# Designing a minibinder for Blepharisma stoltei beta-galactosidase

The target is beta-galactosidase from Blepharisma stoltei.

Target sequence: MRQYFVLVALLAFLSPASAGYLEVVSDESWTVEGRNYIGNAVGTWVHSLWASVPGAKWIWKSYLIENPTAEESYAFQKEFNVAGFPTSSFLTFSADNSYAIFLNGNFIGASQDLAYGGRKTVTFDLLSRTIQGRNVVQVVVLNWAQAGSGVYDNPAGLLFKLAITYN

Starting binder sequence: MKIKSDDLTLTYEKIGDKIHFKFEFKRVYDNGYILTLTADADVPEAEFNTLIRILKALEDDPE

Every structure and binding outcome here is predicted by computation, not measured.

1. The binder's helix residue Leu58 rests against the target's Gly34, Ser73, Tyr74, Ala75 and Val140. Does L58Y bring stronger predicted binding than the starting design, our first running best? No, predicted binding weakens, and the mutation is dropped. Tyr58 keeps those neighbours and adds target Glu33, but binder Arg27 loses its hydrogen bond to the target's Gly34 backbone. The larger ring may push nearby residues out of position.

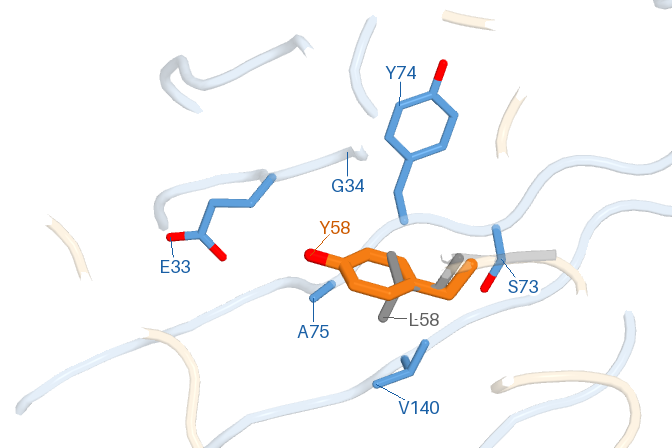
L58Y, with the old side chain gray, the new one orange, and target residues including Glu33, Tyr74 and Val140 blue. The close-ups each come from a single predicted structure, whose polar contacts are dashed; the text follows the consensus of the predictions, so the two can differ.

2. On binder strand 4, Tyr33 touches target Glu33 and hydrogen-bonds to Gln77, while Ala41 grazes target Phe107. The helix's Arg53 forms a salt bridge with target Glu71 and touches Leu142. How does Y33H+A41W+R53S stack up against the running best? Far behind it in predicted binding. His33 hydrogen-bonds to target Glu33 and Trp41 meets Phe107, but the links to Gln77 and Glu71 disappear. Those losses may outweigh the added packing, though no single mutation can be blamed.

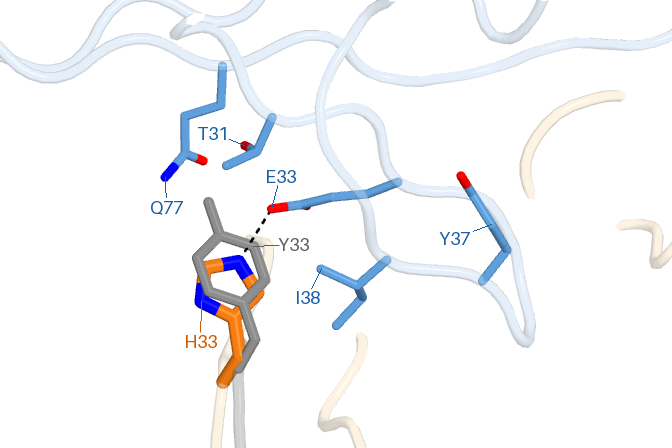
Y33H with target Glu33, Ile38 and Gln77.

3. Leu37, on binder strand 4, lies against target Phe102 and Gln138. Would L37I leave the design binding any differently from the running best? Yes, more strongly in the prediction, so L37I is carried forward. Ile37 retains only Phe102, while binder Tyr33, Leu35 and Ala39 gain contacts with target Ile38, Glu33 and Phe102, respectively. Isoleucine branches near the backbone and favors strands, which may help seat this one.

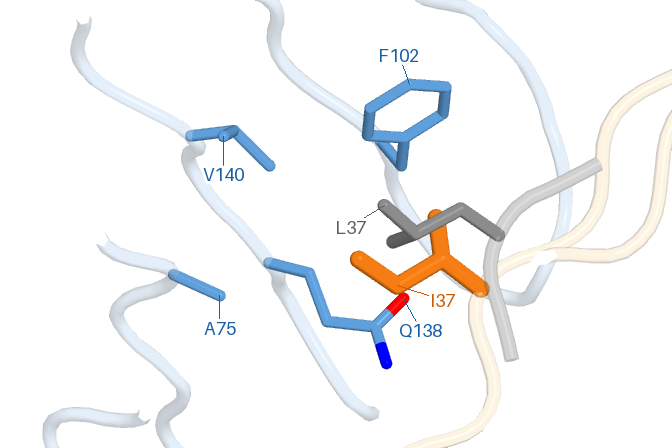
L37I with target Ala75, Phe102, Gln138 and Val140.

4. In the new running best, binder Leu58 nestles among target Ser73, Tyr74, Ala75 and Val140. L58Y would impair recognition in this setting: true? True, predicted recognition suffers greatly. Tyr58 hydrogen-bonds to the backbone of target Glu33 and Gly34 but leaves Tyr74, Ala75 and Val140. The ring apparently fits poorly where leucine sat, and its polar bonds do not seem to compensate.

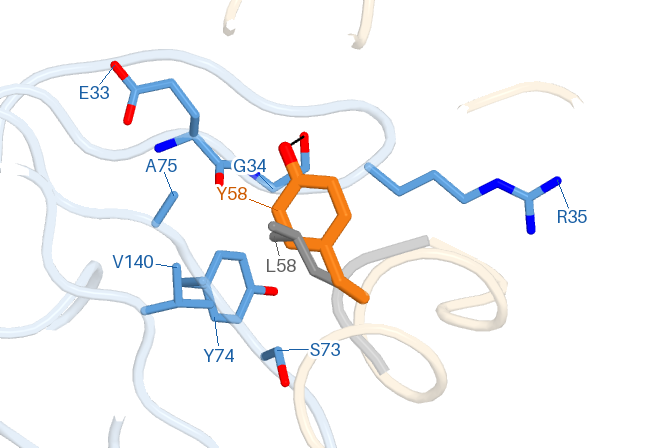
L58Y with target Glu33, Gly34, Ser73, Tyr74, Ala75 and Val140.

5. Thr50, on the binder helix, touches target Ser111 and hydrogen-bonds to its backbone. Would T50D be a gain or a loss for predicted binding? Neither one, so threonine stays. Asp50 touches target Ser111 and Gln112 and bonds to the Gln112 backbone instead, probably an even trade of polar contacts along this loop.

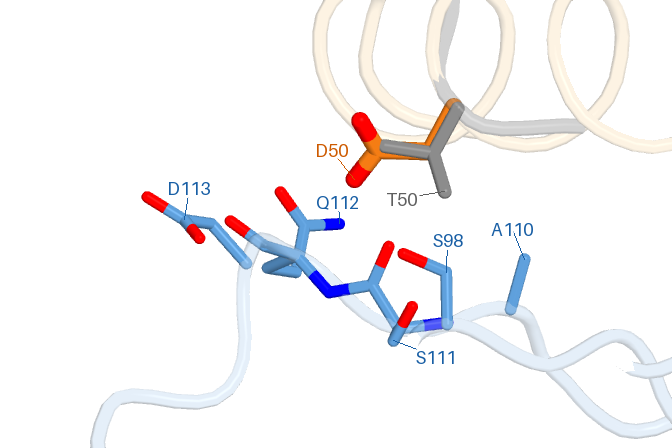
T50D with target Ala110, Ser111 and Gln112.

6. Binder Tyr29, on strand 3, hydrogen-bonds to the target's Gly34 backbone and touches Ile38. Thr36, on strand 4, bonds through its backbone to target Gln138, and the helix's Ala57 touches target Glu72. Does Y29I+T36N+A57Q strengthen binding over the running best? No, modelled binding weakens. Asn36 keeps the backbone bond and Gln57 spreads onto target Glu71, Ser73 and Leu142. However, Ile29 cannot supply tyrosine's hydrogen bond, and binder Tyr33 and Ile54 lose theirs to target Gln77 and Ser73, which together may explain the decline.

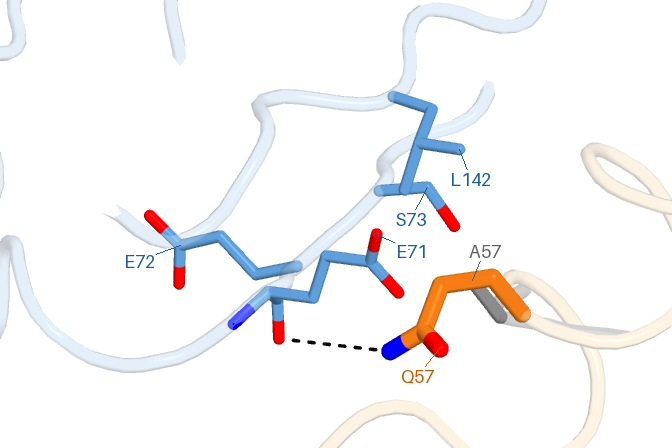
A57Q with target Glu71, Glu72, Ser73 and Leu142.

7. Thr38, on binder strand 4, only skims target Phe102, Gly105 and Asn106. How does T38L compare with the running best on predicted binding? Roughly level, and it is not kept. Leu38 skims the same residues, so its extra hydrophobic surface probably finds little to cover.

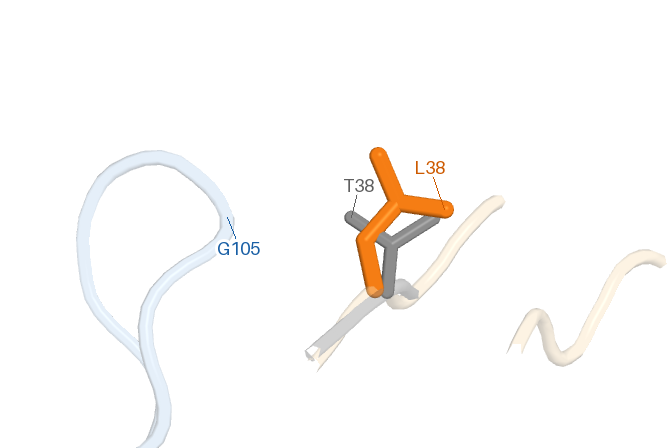
T38L with target Gly105.

8. Asp40, also on binder strand 4, has no lasting contact with the target. Would D40K make the design bind any differently? No, essentially no differently in the prediction, and Asp40 remains. Lys40 finds no steady partner either, which likely explains why reversing the charge matters so little.

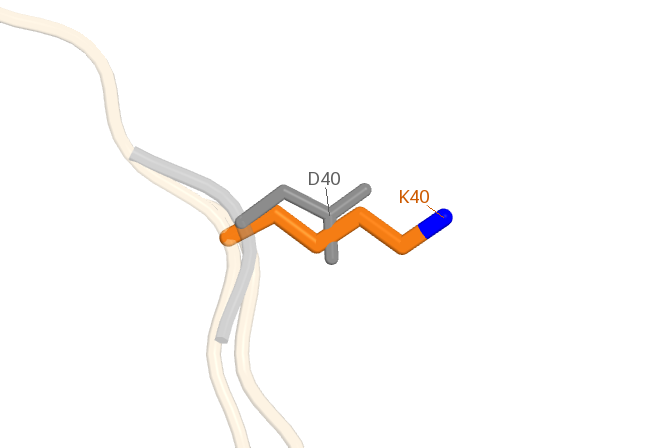
D40K, with no target residue near enough to draw.

9. Binder Arg27, on strand 3, hydrogen-bonds to the target's Gly34 backbone and lies against the similarly charged Arg35. On the helix, Ala57 touches target Glu72, and the Glu59 backbone bonds to Arg35. Is it true that R27H+A57V+E59D would impair recognition? True, predicted recognition is impaired. His27 trades the Gly34 bond for one to Arg35's backbone, Val57 adds target Glu71, Ser73 and Leu142, and Asp59 gains a salt bridge with Arg35. These seemingly favorable contacts do not explain the result.

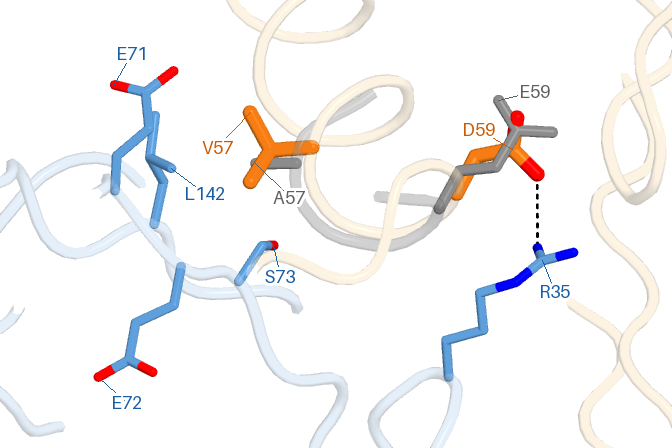
A57V and E59D with target Arg35, Glu71, Glu72, Ser73 and Leu142.

10. Binder Phe23, on strand 3, touches target Phe102; Ala39, on strand 4, touches target Phe102 and Phe107; and the helix's Ala57 meets target Glu72. Would F23L+A39G+A57V be a gain or a loss for binding? A predicted gain, and this candidate becomes the running best. Leu23 and Gly39 largely withdraw from the target, while Val57 covers target Glu71, Glu72, Ser73 and Leu142. Binder Leu51 now reaches Phe102, and binder Thr38 bonds to the target's Gly105 backbone. Smaller strand residues may let the surfaces settle together, but no mutation is tested alone, and A57V also appears in the weaker candidate 9.

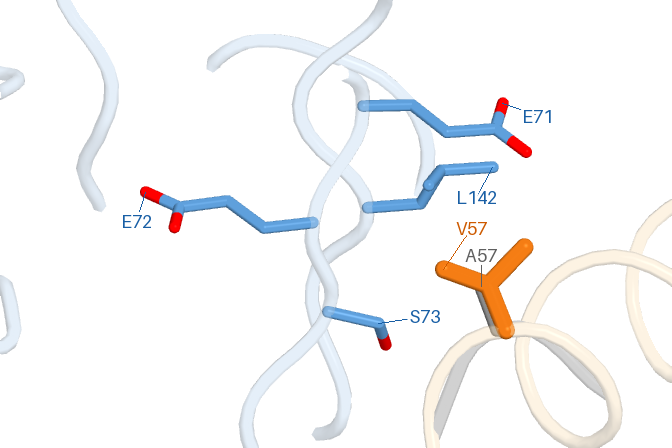
A57V with target Glu71, Glu72, Ser73 and Leu142.

11. In the binder, strand residue Asp40 lacks a steady partner, helix residue Thr50 bonds to the target's Ser111 backbone, and terminal Glu63 grazes target Asn36. Does D40K+T50D+E63Q bring stronger binding? No, predicted binding matches the running best, which stands. Lys40 brushes target Phe107, Asp50 bonds to target Gln112, and Gln63 touches target Tyr74 and makes a backbone bond with Asn36. Binder Tyr33 loses its bond to target Gln77, perhaps offsetting these additions.

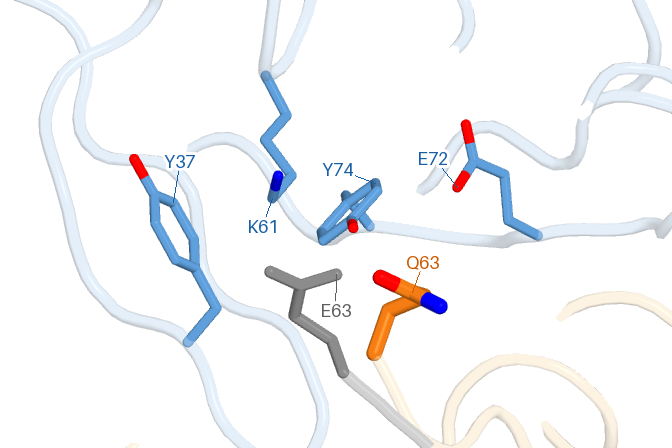
E63Q with target Tyr37, Lys61, Glu72 and Tyr74.

12. Thr36, on binder strand 4, hydrogen-bonds through its backbone to target Gln138. How does T36I stack up against the running best? Roughly level in computed binding, so it is set aside. Ile36 makes the same bond, as Asn36 does in candidate 6, suggesting that this contact depends little on the side chain.

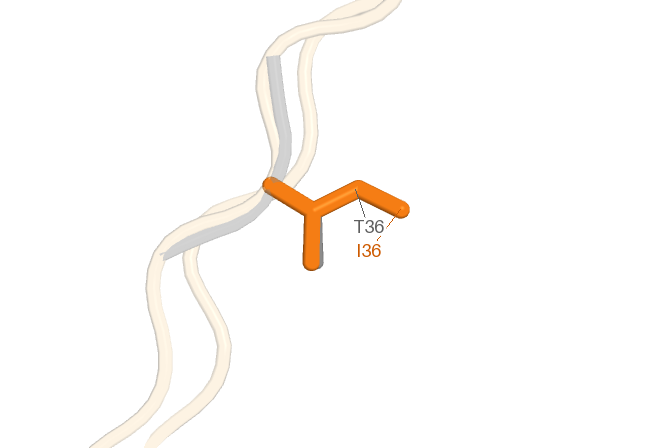
T36I, with no target residue within drawing range.

13. Binder Ile37, on strand 4, touches target Phe102, and terminal Glu63 grazes target Asn36. The helix's Ile54 sits against target Ser98, Tyr99, Val140 and Leu142, its backbone bonded to Ser73. Would I37H+I54S+E63T leave the design binding differently? Yes, far more weakly in the prediction. His37 keeps Phe102 and bonds to target Gln138, Thr63 has no steady partner, and Ser54 retains only the backbone bond. Losing isoleucine's hydrophobic packing is a plausible cause, although the mutations are not separated.

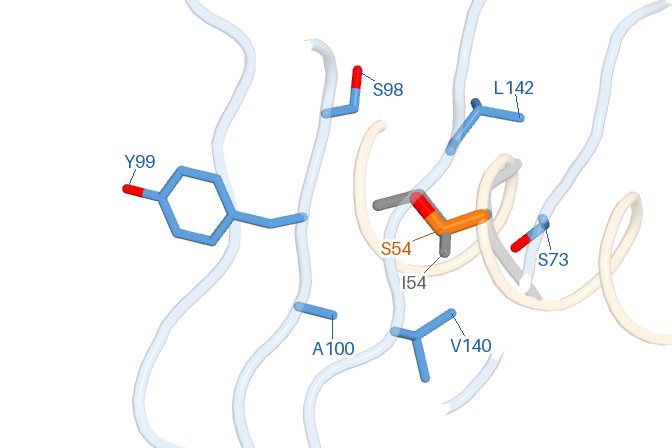
I54S with target Ser98, Tyr99, Val140 and Leu142.

14. Leu51, on the binder helix, contacts target Phe102 and Phe107. In the binder's tail, Asp61 skims target Arg35, Ser73 and Tyr74, and Glu63 skims target Asn36. L51F+D61I+E63H would impair recognition: true? True, and the predicted loss is large. Phe51 meets the same rings, Ile61 has no lasting contact, and His63 hydrogen-bonds to target Glu71. Crowding by Phe51 or an exposed hydrophobic Ile61 could be costly, but the contacts give no clear explanation.

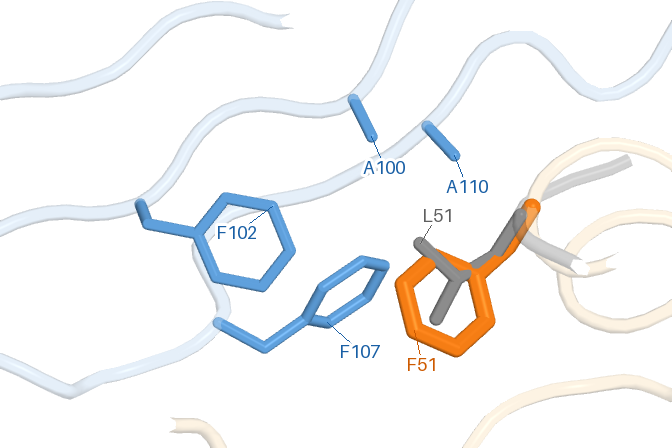
L51F with target Ala100, Phe102, Phe107 and Ala110.

15. Arg53, on the binder helix, forms a salt bridge with target Glu71. Would R53Y be a gain or a loss for predicted binding? Neither one, and arginine is retained. Tyr53 hydrogen-bonds to Glu71 and leans on both it and target Leu142, which may make up for the missing charge pair.

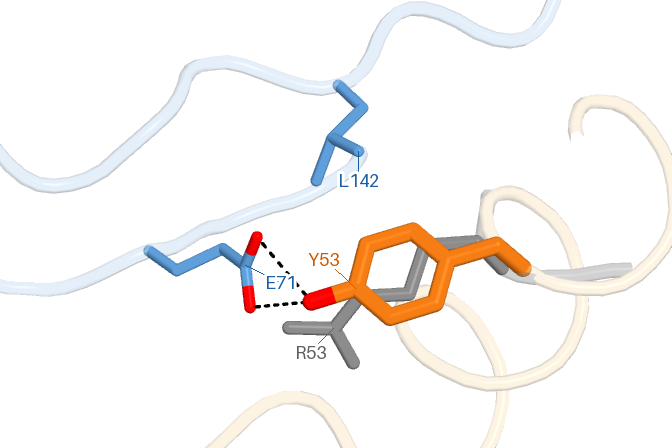
R53Y with target Glu71 and Leu142.

16. The binder's loop residue Asp6 has no steady partner, its strand residue Ile37 touches target Phe102, and its helix residue Leu58 contacts target Ser73, Tyr74, Ala75 and Val140. Does D6L+I37V+L58A improve on the running best? No, predicted binding weakens sharply. Leu6 stays free and Val37 keeps Phe102, but Ala58 merely brushes Ser73. Alanine is probably too short to fill leucine's place, though the other mutations may contribute.

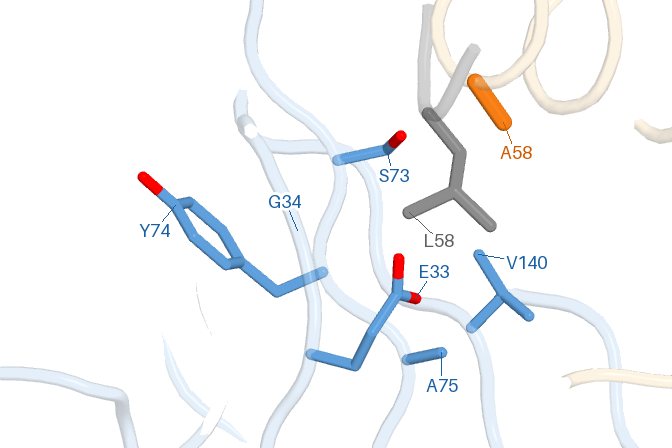
L58A with target Ser73, Tyr74, Ala75 and Val140.

17. Binder Ala41, on strand 4, touches target Phe107; the helix's Val57 covers target Glu71, Glu72, Ser73 and Leu142; and terminal Glu63 grazes target Asn36. Where does A41D+V57L+E63P stand against the running best? Behind it in modelled binding. Asp41 puts a charge against Phe107, Leu57 loses Glu72 and Ser73, and Pro63 just reaches target Ala70. Either the charge beside a nonpolar ring or leucine's different shape could be responsible.

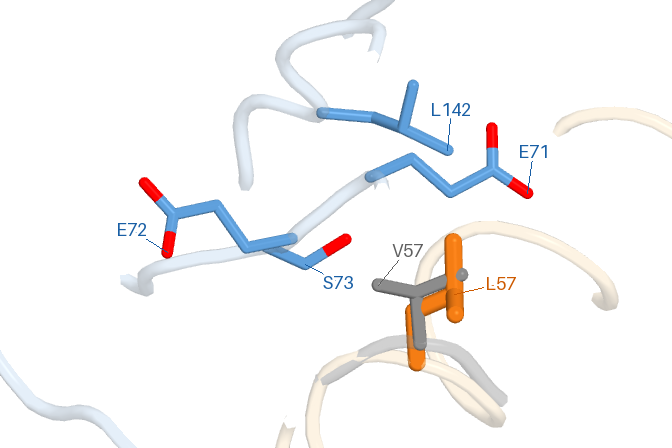
V57L with target Glu71, Glu72, Ser73 and Leu142.

18. Glu47, on the binder helix, lies along target Phe107, Ala110 and Gln112 and bonds to the Ala110 backbone. Would E47M make the design bind any differently? No, predicted binding is essentially unchanged, so glutamate stays. Met47 keeps those neighbours without the hydrogen bond, suggesting that a long side chain's packing matters more here than its charge.

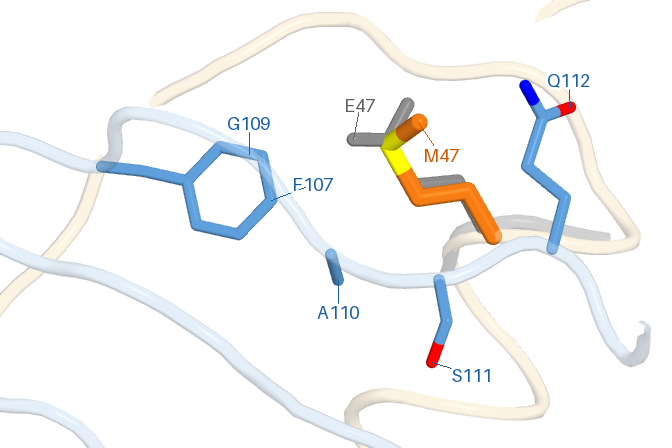
E47M with target Phe107, Ala110 and Gln112.

19. Binder Phe21, on strand 3, rests on target Phe107. In the binder's loops, Asp6 has no lasting contact and Pro62 grazes target Arg35. Is it true that D6Y+F21Y+P62I would impair recognition? True, predicted recognition falls steeply. Tyr21 still meets Phe107, while Tyr6 and Ile62 lack steady partners. Binder Arg27 and Tyr29 lose their hydrogen bonds to target Gly34, as does binder Tyr33 to target Glu33. That loosening may explain the fall, but which mutation causes it is unclear.

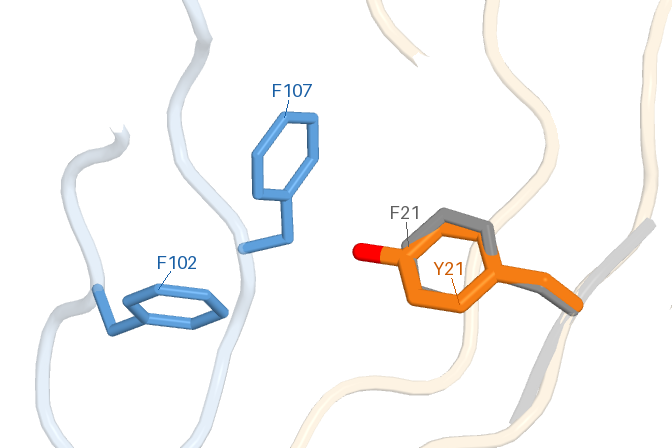
F21Y with target Phe102 and Phe107.

The best design overall is candidate 10, which carries F23L+L37I+A39G+A57V relative to the start. It is predicted to bind better than the starting design, and its interface is modelled with confidence.

Final binder sequence: MKIKSDDLTLTYEKIGDKIHFKLEFKRVYDNGYILTITGDADVPEAEFNTLIRILKVLEDDPE

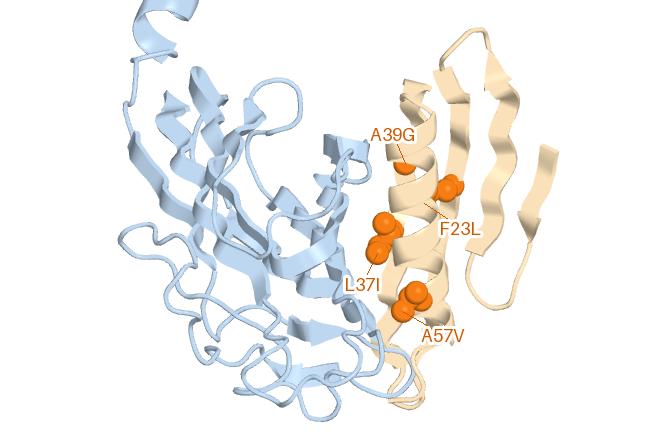
The whole final complex, with the target pale blue, the binder pale orange, and side chains that differ from the start as orange spheres.

The predictions favor a binder that covers the target's strands with closely fitting hydrophobic side chains. On the binder helix, that means Ile54 against target Tyr99, Val140 and Leu142, Leu58 against target Tyr74, Ala75 and Val140, and Leu51 against target Phe102 and Phe107. Binder Ile37, Phe21, Ala41 and Val43 complete the cover of those rings, with isoleucine preferred to leucine at 37. Binder Val57 is favored in combination with Leu23 and Gly39.

Around this core, the predictions favor keeping hydrogen bonds from binder Arg27 and Tyr29 to the target's Gly34 backbone, binder Tyr33 beside target Glu33, and a partner for target Glu71 at binder position 53, either arginine or tyrosine. Binder positions 36, 38, 40, 47 and 50 accept the single mutations tried without a clear change.

The clearest thing to avoid is tyrosine at binder position 58. Evidence from combined mutations also argues, less directly, against shrinking binder Ile54 or Leu58, enlarging Leu51, or adding polar groups at positions 21 and 41 beside target Phe107. New contacts at the edge, especially from the binder's tail, are no reliable sign of stronger predicted binding.